A binder for this site on the exocyst component EXO84 from Smittium culicis has to cover a chemically mixed surface. Leucines and an exposed phenylalanine lie among charged side chains and backbone groups from strands and loops. Burying nonpolar surface generally favors association, but any polar group buried along with it gives up water and needs a new partner.

The target sequence is: MTVQNQQNMYTSQMNRLWSTIEGSQRLLPFSPNRHIIGTAKKIEELSPLNFQFRQFIQAVILNDSLLIVAIRKRGNYSNSVLVADRCMRINEITIVQLEEAPQLGELIKIINKAESYLLRFSNKSSKAEFLSLFEKAISSSGGLSSPAFQGSCL

The starting design, a 75-residue minibinder, is: QMSALEIFKKMYDKAKKEGPKEPLSPLKTKIAFAIIFNTDEKIVKKYAKKILKAKDVDEMMKVLEELIEELKKEQ

Co-folded model of the target and the binder:
Amino acid sequence: MTVQNQQNMYTSQMNRLWSTIEGSQRLLPFSPNRHIIGTAKKIEELSPLNFQFRQFIQAVILNDSLLIVAIRKRGNYSNSVLVADRCMRINEITIVQLEEAPQLGELIKIINKAESYLLRFSNKSSKAEFLSLFEKAISSSGGLSSPAFQGSCL
Amino acid sequence: QMSALEIFKKMYDKAKKEGPKEPLSPLKTKIAFAIIFNTDEKIVKKYAKKILKAKDVDEMMKVLEELIEELKKEQ
């Protein structure tokens, strides 16, 4: 009963994710133990070409994956559509924290398969929330892969 | 896809021409972001901070030269 109830909860979570985020099922198909740890919001992605704002995103952190979700507007309303942009495996991500002065903002660099992504958080609290969720995901994956953190742990 | 070394050699040459005429803070910021995007964590930790601490264009250019030399050693 308890295992069946947990599986039902995970399936319900994933069904909601697939119905809410356009294109997410293709990037995050069914997997028996896959479930959502949490979602970090208020994130900007910066362009690798000119280091300026590229898009608003959310980061859905699962036990095994990080789903980058683009926030896009449709029509003239303030409605937003969530579109799955990229999916990365938690155990293939390196997190680089930056000790830069406030003029650069609250930044995290993510490295996955030789690709780099620069995320800017709206404040320290949003950045800390992302890092906390990511650490929980690593613990759920068995804790054998450690991300590289710069500037020491907090 | 340019290598990090090619990127920073190009930035060095541009900054040498335009650095005396450009405001220092935006130039340092652009170089710091380029370091963050294009280099590994060891290089980022060492050189992004040094670039941002540079007090004039001459100091910034020296840091950029050091970065380029370190990148050559890693190739």

The binder approaches mainly through its second helix, with further contacts from the following loop and third helix. Every complex described here is a model, and every binding outcome is a prediction drawn from such models, not a measurement. Substitutions are always in the binder, and each trial is compared with the running best, initially the starting design.

## Trial 1: Position 34

Ala34→Gly removes a methyl group that rests against the target's Phe51 from the second helix. The change is computed to be unfavorable. The variant has no reliable bound arrangement, so its contacts cannot be read, but glycine plausibly costs both a small nonpolar contact and some helix stability.

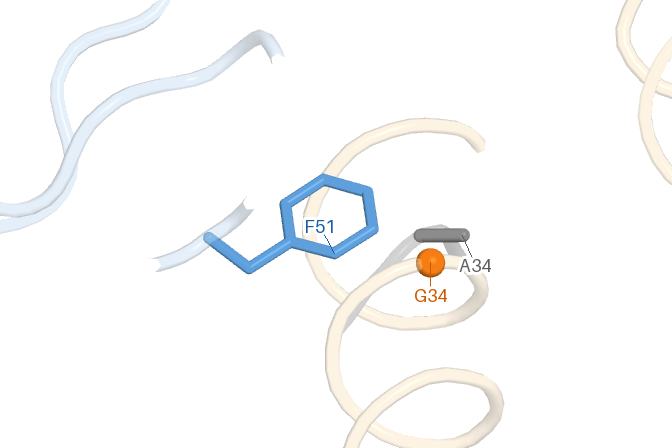
Ala34→Gly beside target Phe51, with the old side chain in gray, the new in orange and target residues in blue. The close-ups each come from a single predicted structure, whose polar contacts are dashed; a bond that most other predictions lack is treated as absent in the text.

## Trial 2: Position 33

Phe33, also in the second helix, sits among the target's Leu46, Phe51, Leu104, Leu107 and Leu118. With Phe33→His, the design comes out far behind in the prediction, and its placement is uncertain. Histidine keeps a flat ring, but a smaller, more polar one that probably suits these hydrocarbon neighbors poorly.

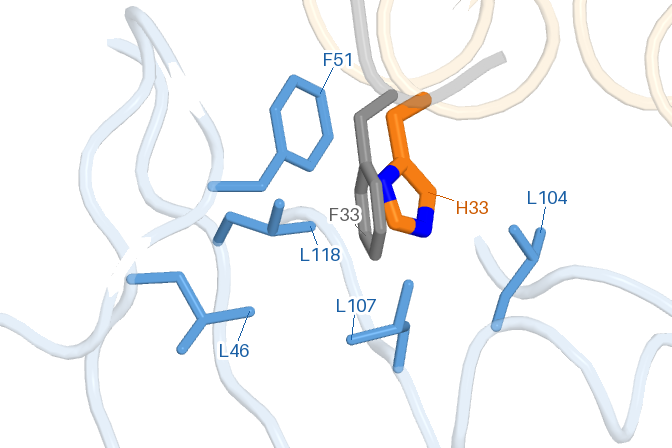
Phe33→His with target Leu46, Phe51, Leu104, Leu107 and Leu118.

## Trial 3: Position 33

Phe33→Arg puts a long, positively charged side chain in place of the ring in that same leucine-rich pocket. It is computed to be strongly unfavorable. No dependable complex emerges; the likely difficulty is stripping water from a charge in largely nonpolar surroundings.

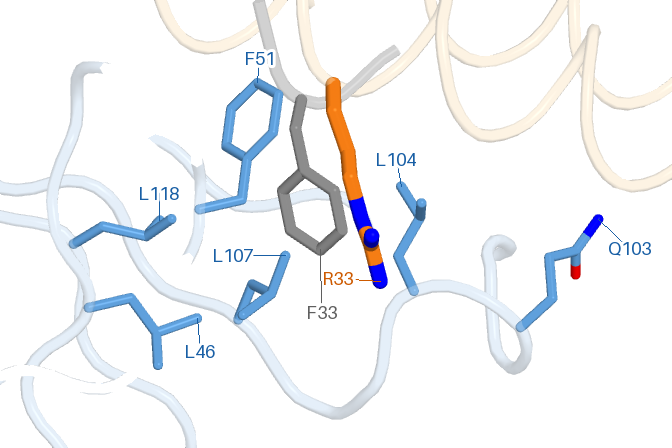
Phe33→Arg with target Phe51, Gln103 and the neighboring leucines.

## Trial 4: Position 33

Phe33→Met offers the target's Phe51 and leucines a flexible, nonpolar chain instead of the ring. The variant comes out behind in the prediction, though by less than the histidine and arginine variants. Its position on the target is also unresolved. Hydrophobicity seems to count here, but so does the shape of a broad, rigid ring.

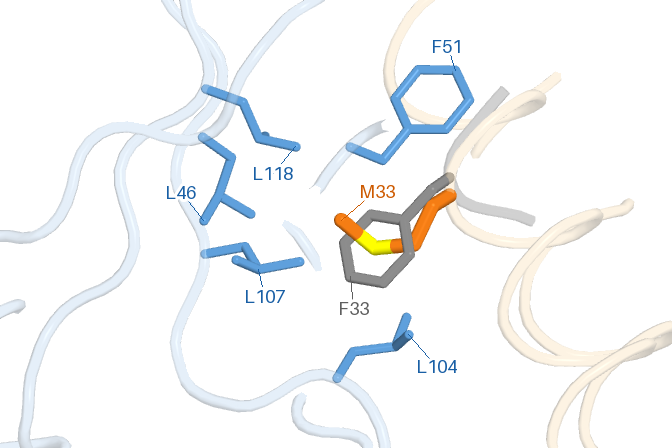
Phe33→Met with target Leu46, Phe51, Leu104, Leu107 and Leu118.

## Trial 5: Positions 37 and 38

Phe37→His and Asn38→Gln alter the end of the second helix, where Phe37 lies against the target's Leu46, Ser47, Pro48, Phe51 and Leu118, and Asn38 only grazes its Lys109. Together they are computed to be highly unfavorable, and the model cannot place the binder with confidence. Added polarity at the extensively packed position 37 is the likelier cause, although the two effects cannot be separated.

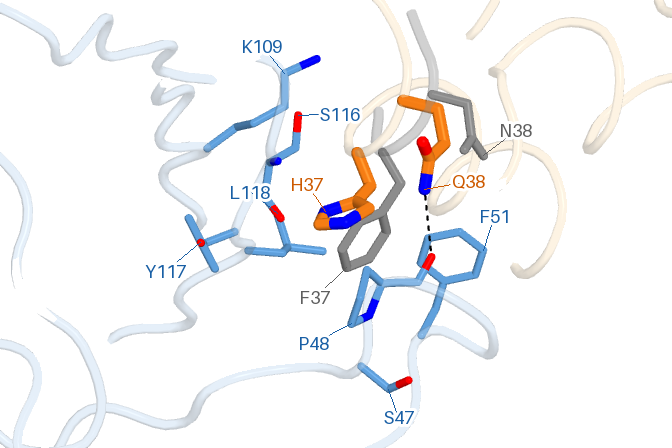
Phe37→His and Asn38→Gln with target Pro48, Phe51, Lys109 and Leu118.

## Trial 6: Position 48

Ala48→Val enlarges a third-helix residue that has no consistent contact with the target. This design comes out ahead in the prediction and becomes the running best. Val48 only brushes the target's Ala101, but the binder's Leu52, one turn along, now meets Ala101 and Gln103. The benefit may therefore be indirect, arising from how the helix settles against this edge of the site.

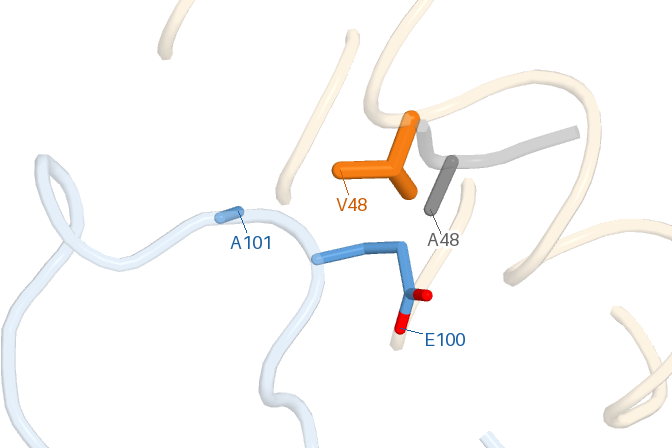
Ala48→Val near target Glu100 and Ala101.

## Trial 7: Positions 32 and 48

Ala32→His and Val48→Leu enlarge residues that lightly touch the target's Leu104 and Ala101, respectively. The pair falls far behind the running best in the prediction. With no trustworthy bound structure, crowding between the binder's helices and the target is only a possible explanation, and either substitution could be responsible.

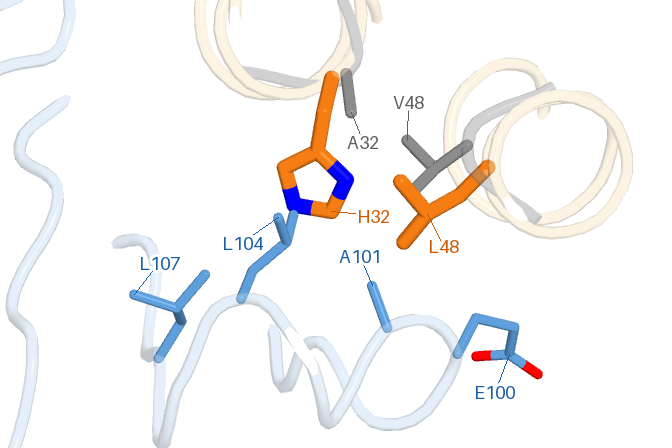
Ala32→His and Val48→Leu, overlaid on the earlier design's pose, with target Ala101 and Leu104.

## Trial 8: Positions 30 and 37

Lys30→Ile changes a second-helix residue lying against the target's Phe51, while Phe37→Asn replaces the ring spanning its Pro48, Phe51 and Leu118. The combination is computed to be very unfavorable and yields no well-defined complex. A short amide would probably leave much of that nonpolar patch uncovered, though the isoleucine may contribute too.

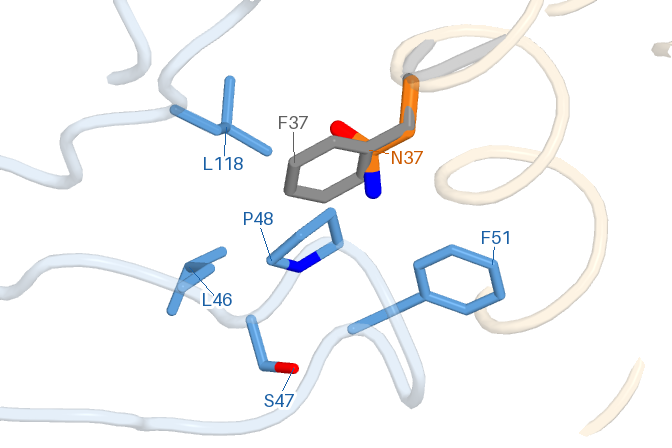
Phe37→Asn, overlaid on the earlier design's pose, with target Leu46, Ser47, Pro48, Phe51 and Leu118.

## Trial 9: Positions 36 and 37

Ile36→Glu is paired with Phe37→Val. Ile36 contacts the target's Leu98 and Leu118 and hydrogen-bonds through its backbone to Lys109; Phe37 covers the adjoining patch around Pro48. The variant comes out far behind in the prediction, without a credible docking arrangement. A carboxylate among leucines and a valine too short to replace the ring are both plausible liabilities.

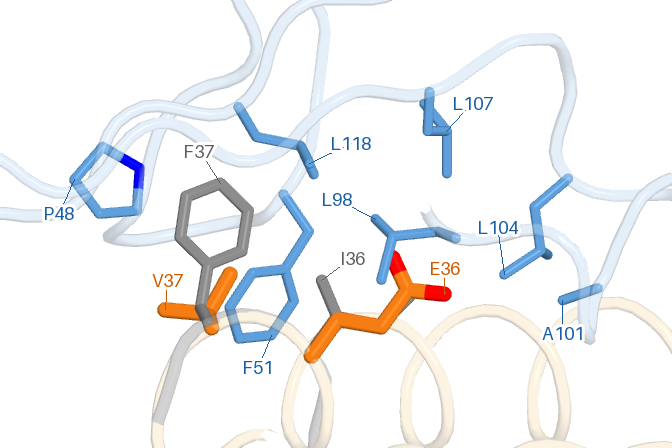
Ile36→Glu and Phe37→Val, overlaid on the earlier design's pose, with target Pro48, Phe51, Leu98 and Leu118.

## Trial 10: Position 33

Phe33→Tyr adds a hydroxyl to the ring enclosed by the target's Phe51 and leucines. The substitution is computed to be strongly favorable and joins Val48 in the running best.

Tyr33 retains the pocket contacts and adds hydrogen bonds to the target's Arg120 and the backbone of Leu104. Elsewhere, the binder's Ile7 and Met11 now reach Phe51 and its Ala32 settles against Leu104, while Leu52 loses Ala101. Tyrosine probably works because it keeps the full nonpolar ring and places its polar group where partners are available, which histidine and arginine cannot do in the same way.

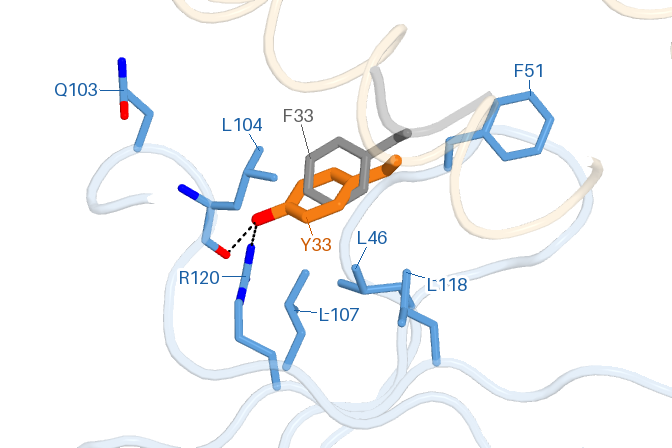
Phe33→Tyr with target Phe51, Leu104, Arg120 and the neighboring leucines.

## Trial 11: Positions 38 and 41

Asn38→Lys accompanies Glu41→Gln. In the running best, Asn38 skims the target's Phe51, while Glu41, in the third helix, touches its Gly151 and hydrogen-bonds to the Ser152 backbone. The prediction is essentially level, so neither is kept. Lys38 leans on Phe51, Gln41 moves to the target's Val96, and Tyr33 loses contact with Leu118. These changes may offset one another or simply matter little.

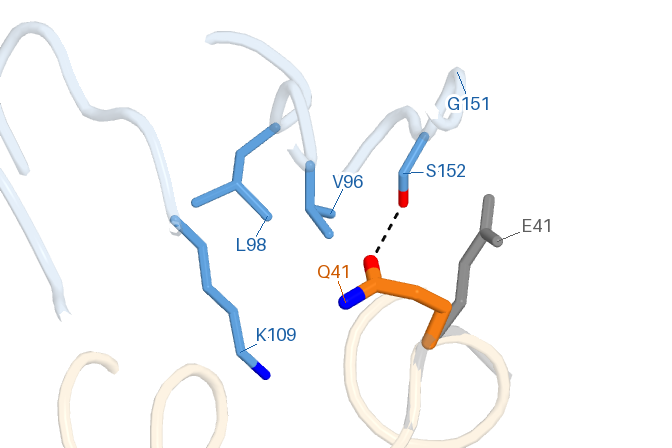
Glu41→Gln with target Val96, Lys109, Gly151 and Ser152.

## Trial 12: Position 34

Ala34→Ile places a branched side chain where a methyl group meets the target's Phe51. The result is computed to be highly unfavorable. Ile34 still touches Phe51, and Glu41 gains the target's Val96, but Ile7 and Met11 lose Phe51 and the bond from Tyr33 to Arg120 disappears. The extra bulk seems to wedge the partners apart. Together with the glycine result, this suggests a space that is about the size of alanine.

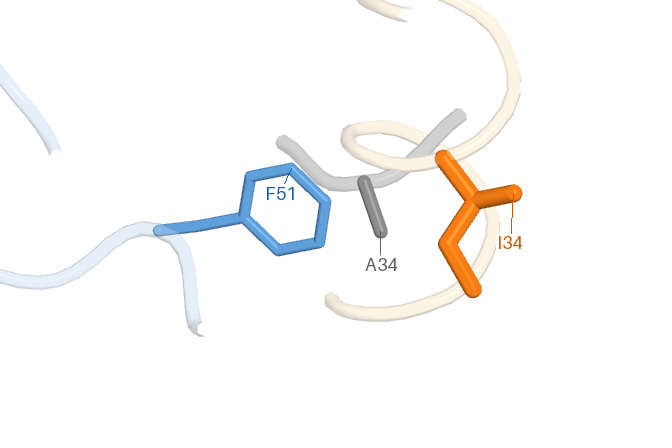
Ala34→Ile beside target Phe51.

## Trial 13: Position 41

Glu41→Arg reverses the charge of the residue contacting the target's Gly151 and Ser152. The design comes out far behind in the prediction. Yet Arg41 forms a salt bridge with the target's Glu100 and a hydrogen bond to the Gly151 backbone. These contacts do not explain the loss, and they show that a modeled ion pair is no guarantee of improvement.

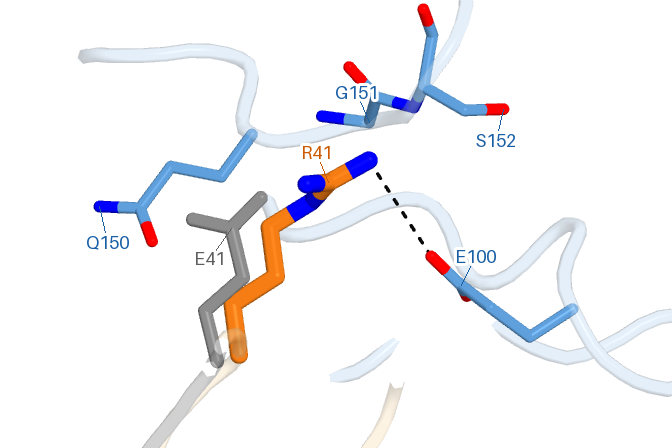
Glu41→Arg with target Glu100, Gln150, Gly151 and Ser152.

## Trial 14: Position 11

Met11→Leu changes a first-helix residue that rests on the target's Phe51. It is computed to be about neutral and is not carried forward. Leu11 makes the same contact, suggesting that either medium-sized nonpolar side chain can cover this part of the ring.

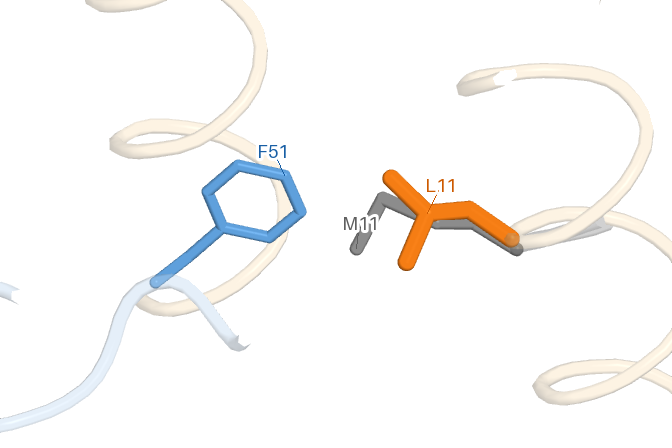
Met11→Leu beside target Phe51.

## Trial 15: Position 37

Phe37→Met replaces a ring that now touches the target's Ser116 and Tyr117 as well as Leu46, Ser47, Pro48, Phe51 and Leu118. The variant draws roughly even in the prediction, and phenylalanine stays. Met37 keeps Ser47, Pro48, Phe51 and Leu118, while the binder's Lys30 gains the target's Gln52. A long nonpolar chain apparently suffices here, whereas histidine, asparagine and valine appeared only in unfavorable pairs.

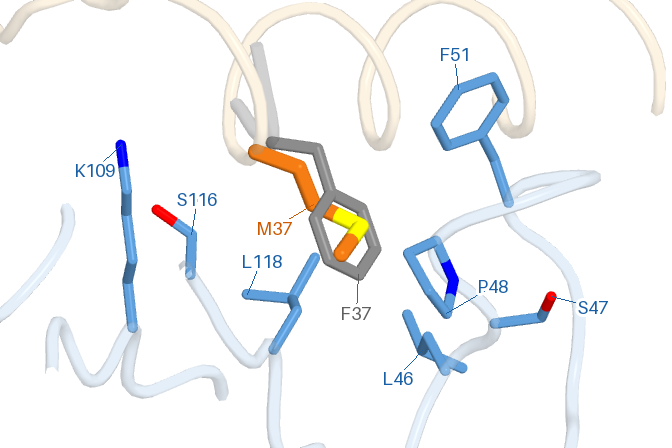
Phe37→Met with target Leu46, Ser47, Pro48, Phe51, Ser116 and Leu118.

## Trial 16: Positions 29 and 44

Thr29→Ile and Val44→Thr shift polarity in opposite directions. Thr29, in the second helix, lightly contacts the target's Gln103 and Leu104; Val44, in the third, lies against its Cys153. The pair is computed to be favorable, and both enter the running best. Ile29 sits more fully against Gln103 and Leu104, while Thr44 leaves Cys153 and just reaches Leu98. Better coverage of Leu104 is a reasonable explanation, but neither substitution is tested alone.

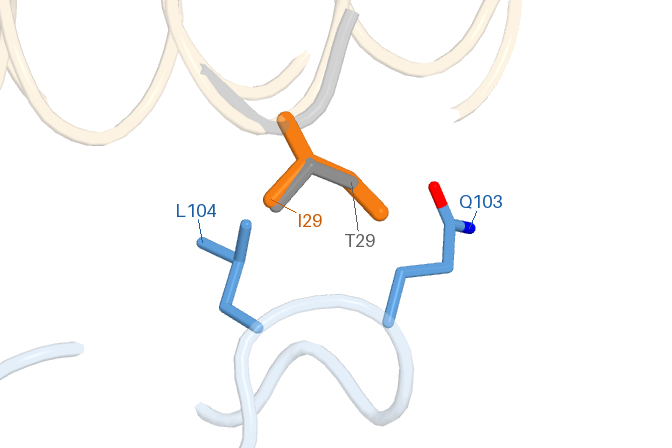
Thr29→Ile with target Gln103 and Leu104.

## Trial 17: Position 33

Tyr33→Leu removes the ring from the target's leucine pocket, along with the hydroxyl bonded to Arg120 and the Leu104 backbone. This variant comes out far behind in the prediction. Leu33 reaches Leu46, Phe51 and Leu104, but misses Leu107 and Leu118 and forms neither hydrogen bond. The binder's Ile7 and Lys30 also lose Phe51, and Phe37 loses Tyr117, suggesting that an underfilled pocket loosens the surrounding interface.

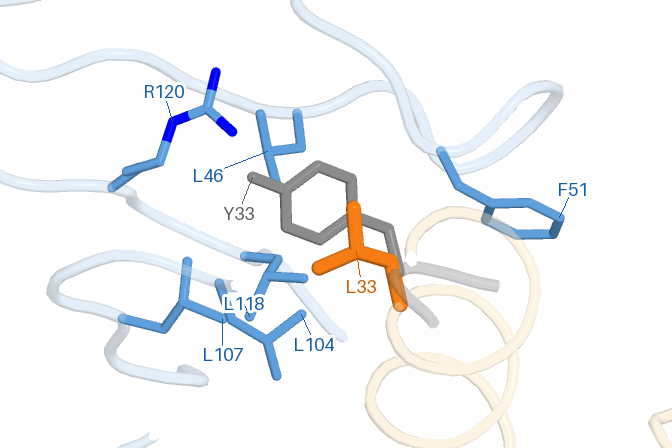
Tyr33→Leu with target Leu46, Phe51, Leu104, Leu107, Leu118 and Arg120.

## Trial 18: Position 41

Glu41→Val shortens and neutralizes a side chain that contacts the target's Phe149 and Gly151 and hydrogen-bonds to the Ser152 backbone. The computed outcome is about unchanged, so glutamate remains. Val41 rests on the target's Gln150 instead. As with glutamine, the Ser152 bond appears dispensable, so its loss is unlikely to account for the arginine result.

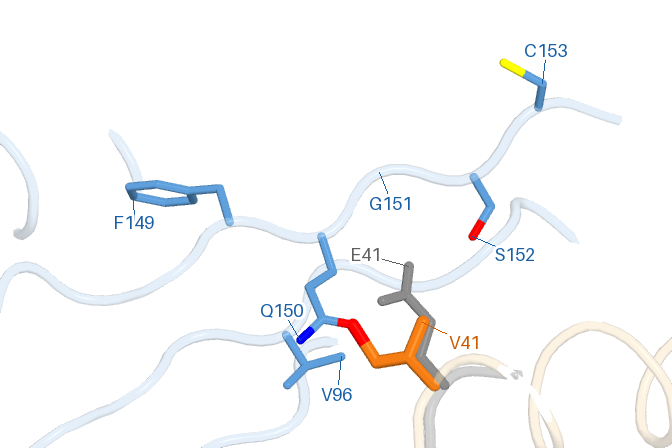
Glu41→Val with target Val96, Phe149, Gln150, Gly151 and Ser152.

## What the predictions favor

The best design overall carries Thr29→Ile, Phe33→Tyr, Val44→Thr and Ala48→Val. It comes out far ahead of the starting design in the prediction, with a confidently modeled interface.

Its sequence is: QMSALEIFKKMYDKAKKEGPKEPLSPLKIKIAYAIIFNTDEKITKKYVKKILKAKDVDEMMKVLEELIEELKKEQ

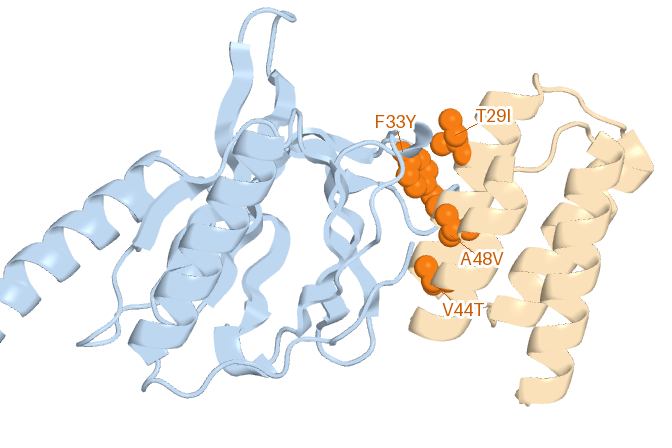
The final complex, with the target in pale blue, the binder in pale orange and side chains that differ from the start as orange spheres.

The predictions favor a nonpolar core on the binder's second helix. Position 33 prefers tyrosine, whose ring fills the target's leucine pocket while its hydroxyl reaches Arg120 and the Leu104 backbone. Position 37 suits a large nonpolar residue, phenylalanine or methionine, over the target's Pro48, Phe51 and Leu118. Alanine fits position 34, leaving room for Ile7 and either methionine or leucine at position 11 to close around Phe51. Ile36 covers the target's Leu98 and Leu118, and its backbone and that of Thr39 hydrogen-bond to Lys109.

Around this core, the predictions favor valine over alanine at position 48, and Ile29 together with Thr44. The binder's Leu52 adds to the cover over Gln103 and Leu104, and its Lys49 pairs with the target's Glu99, though neither is varied. Position 41 accepts glutamate or valine.

The predictions argue against histidine, arginine or aliphatic residues at position 33, glycine or isoleucine at 34, and arginine at 41. On the weaker evidence of paired substitutions, they also discourage small or polar residues at 37, negative charge at 36, and further bulk at 32 and 48.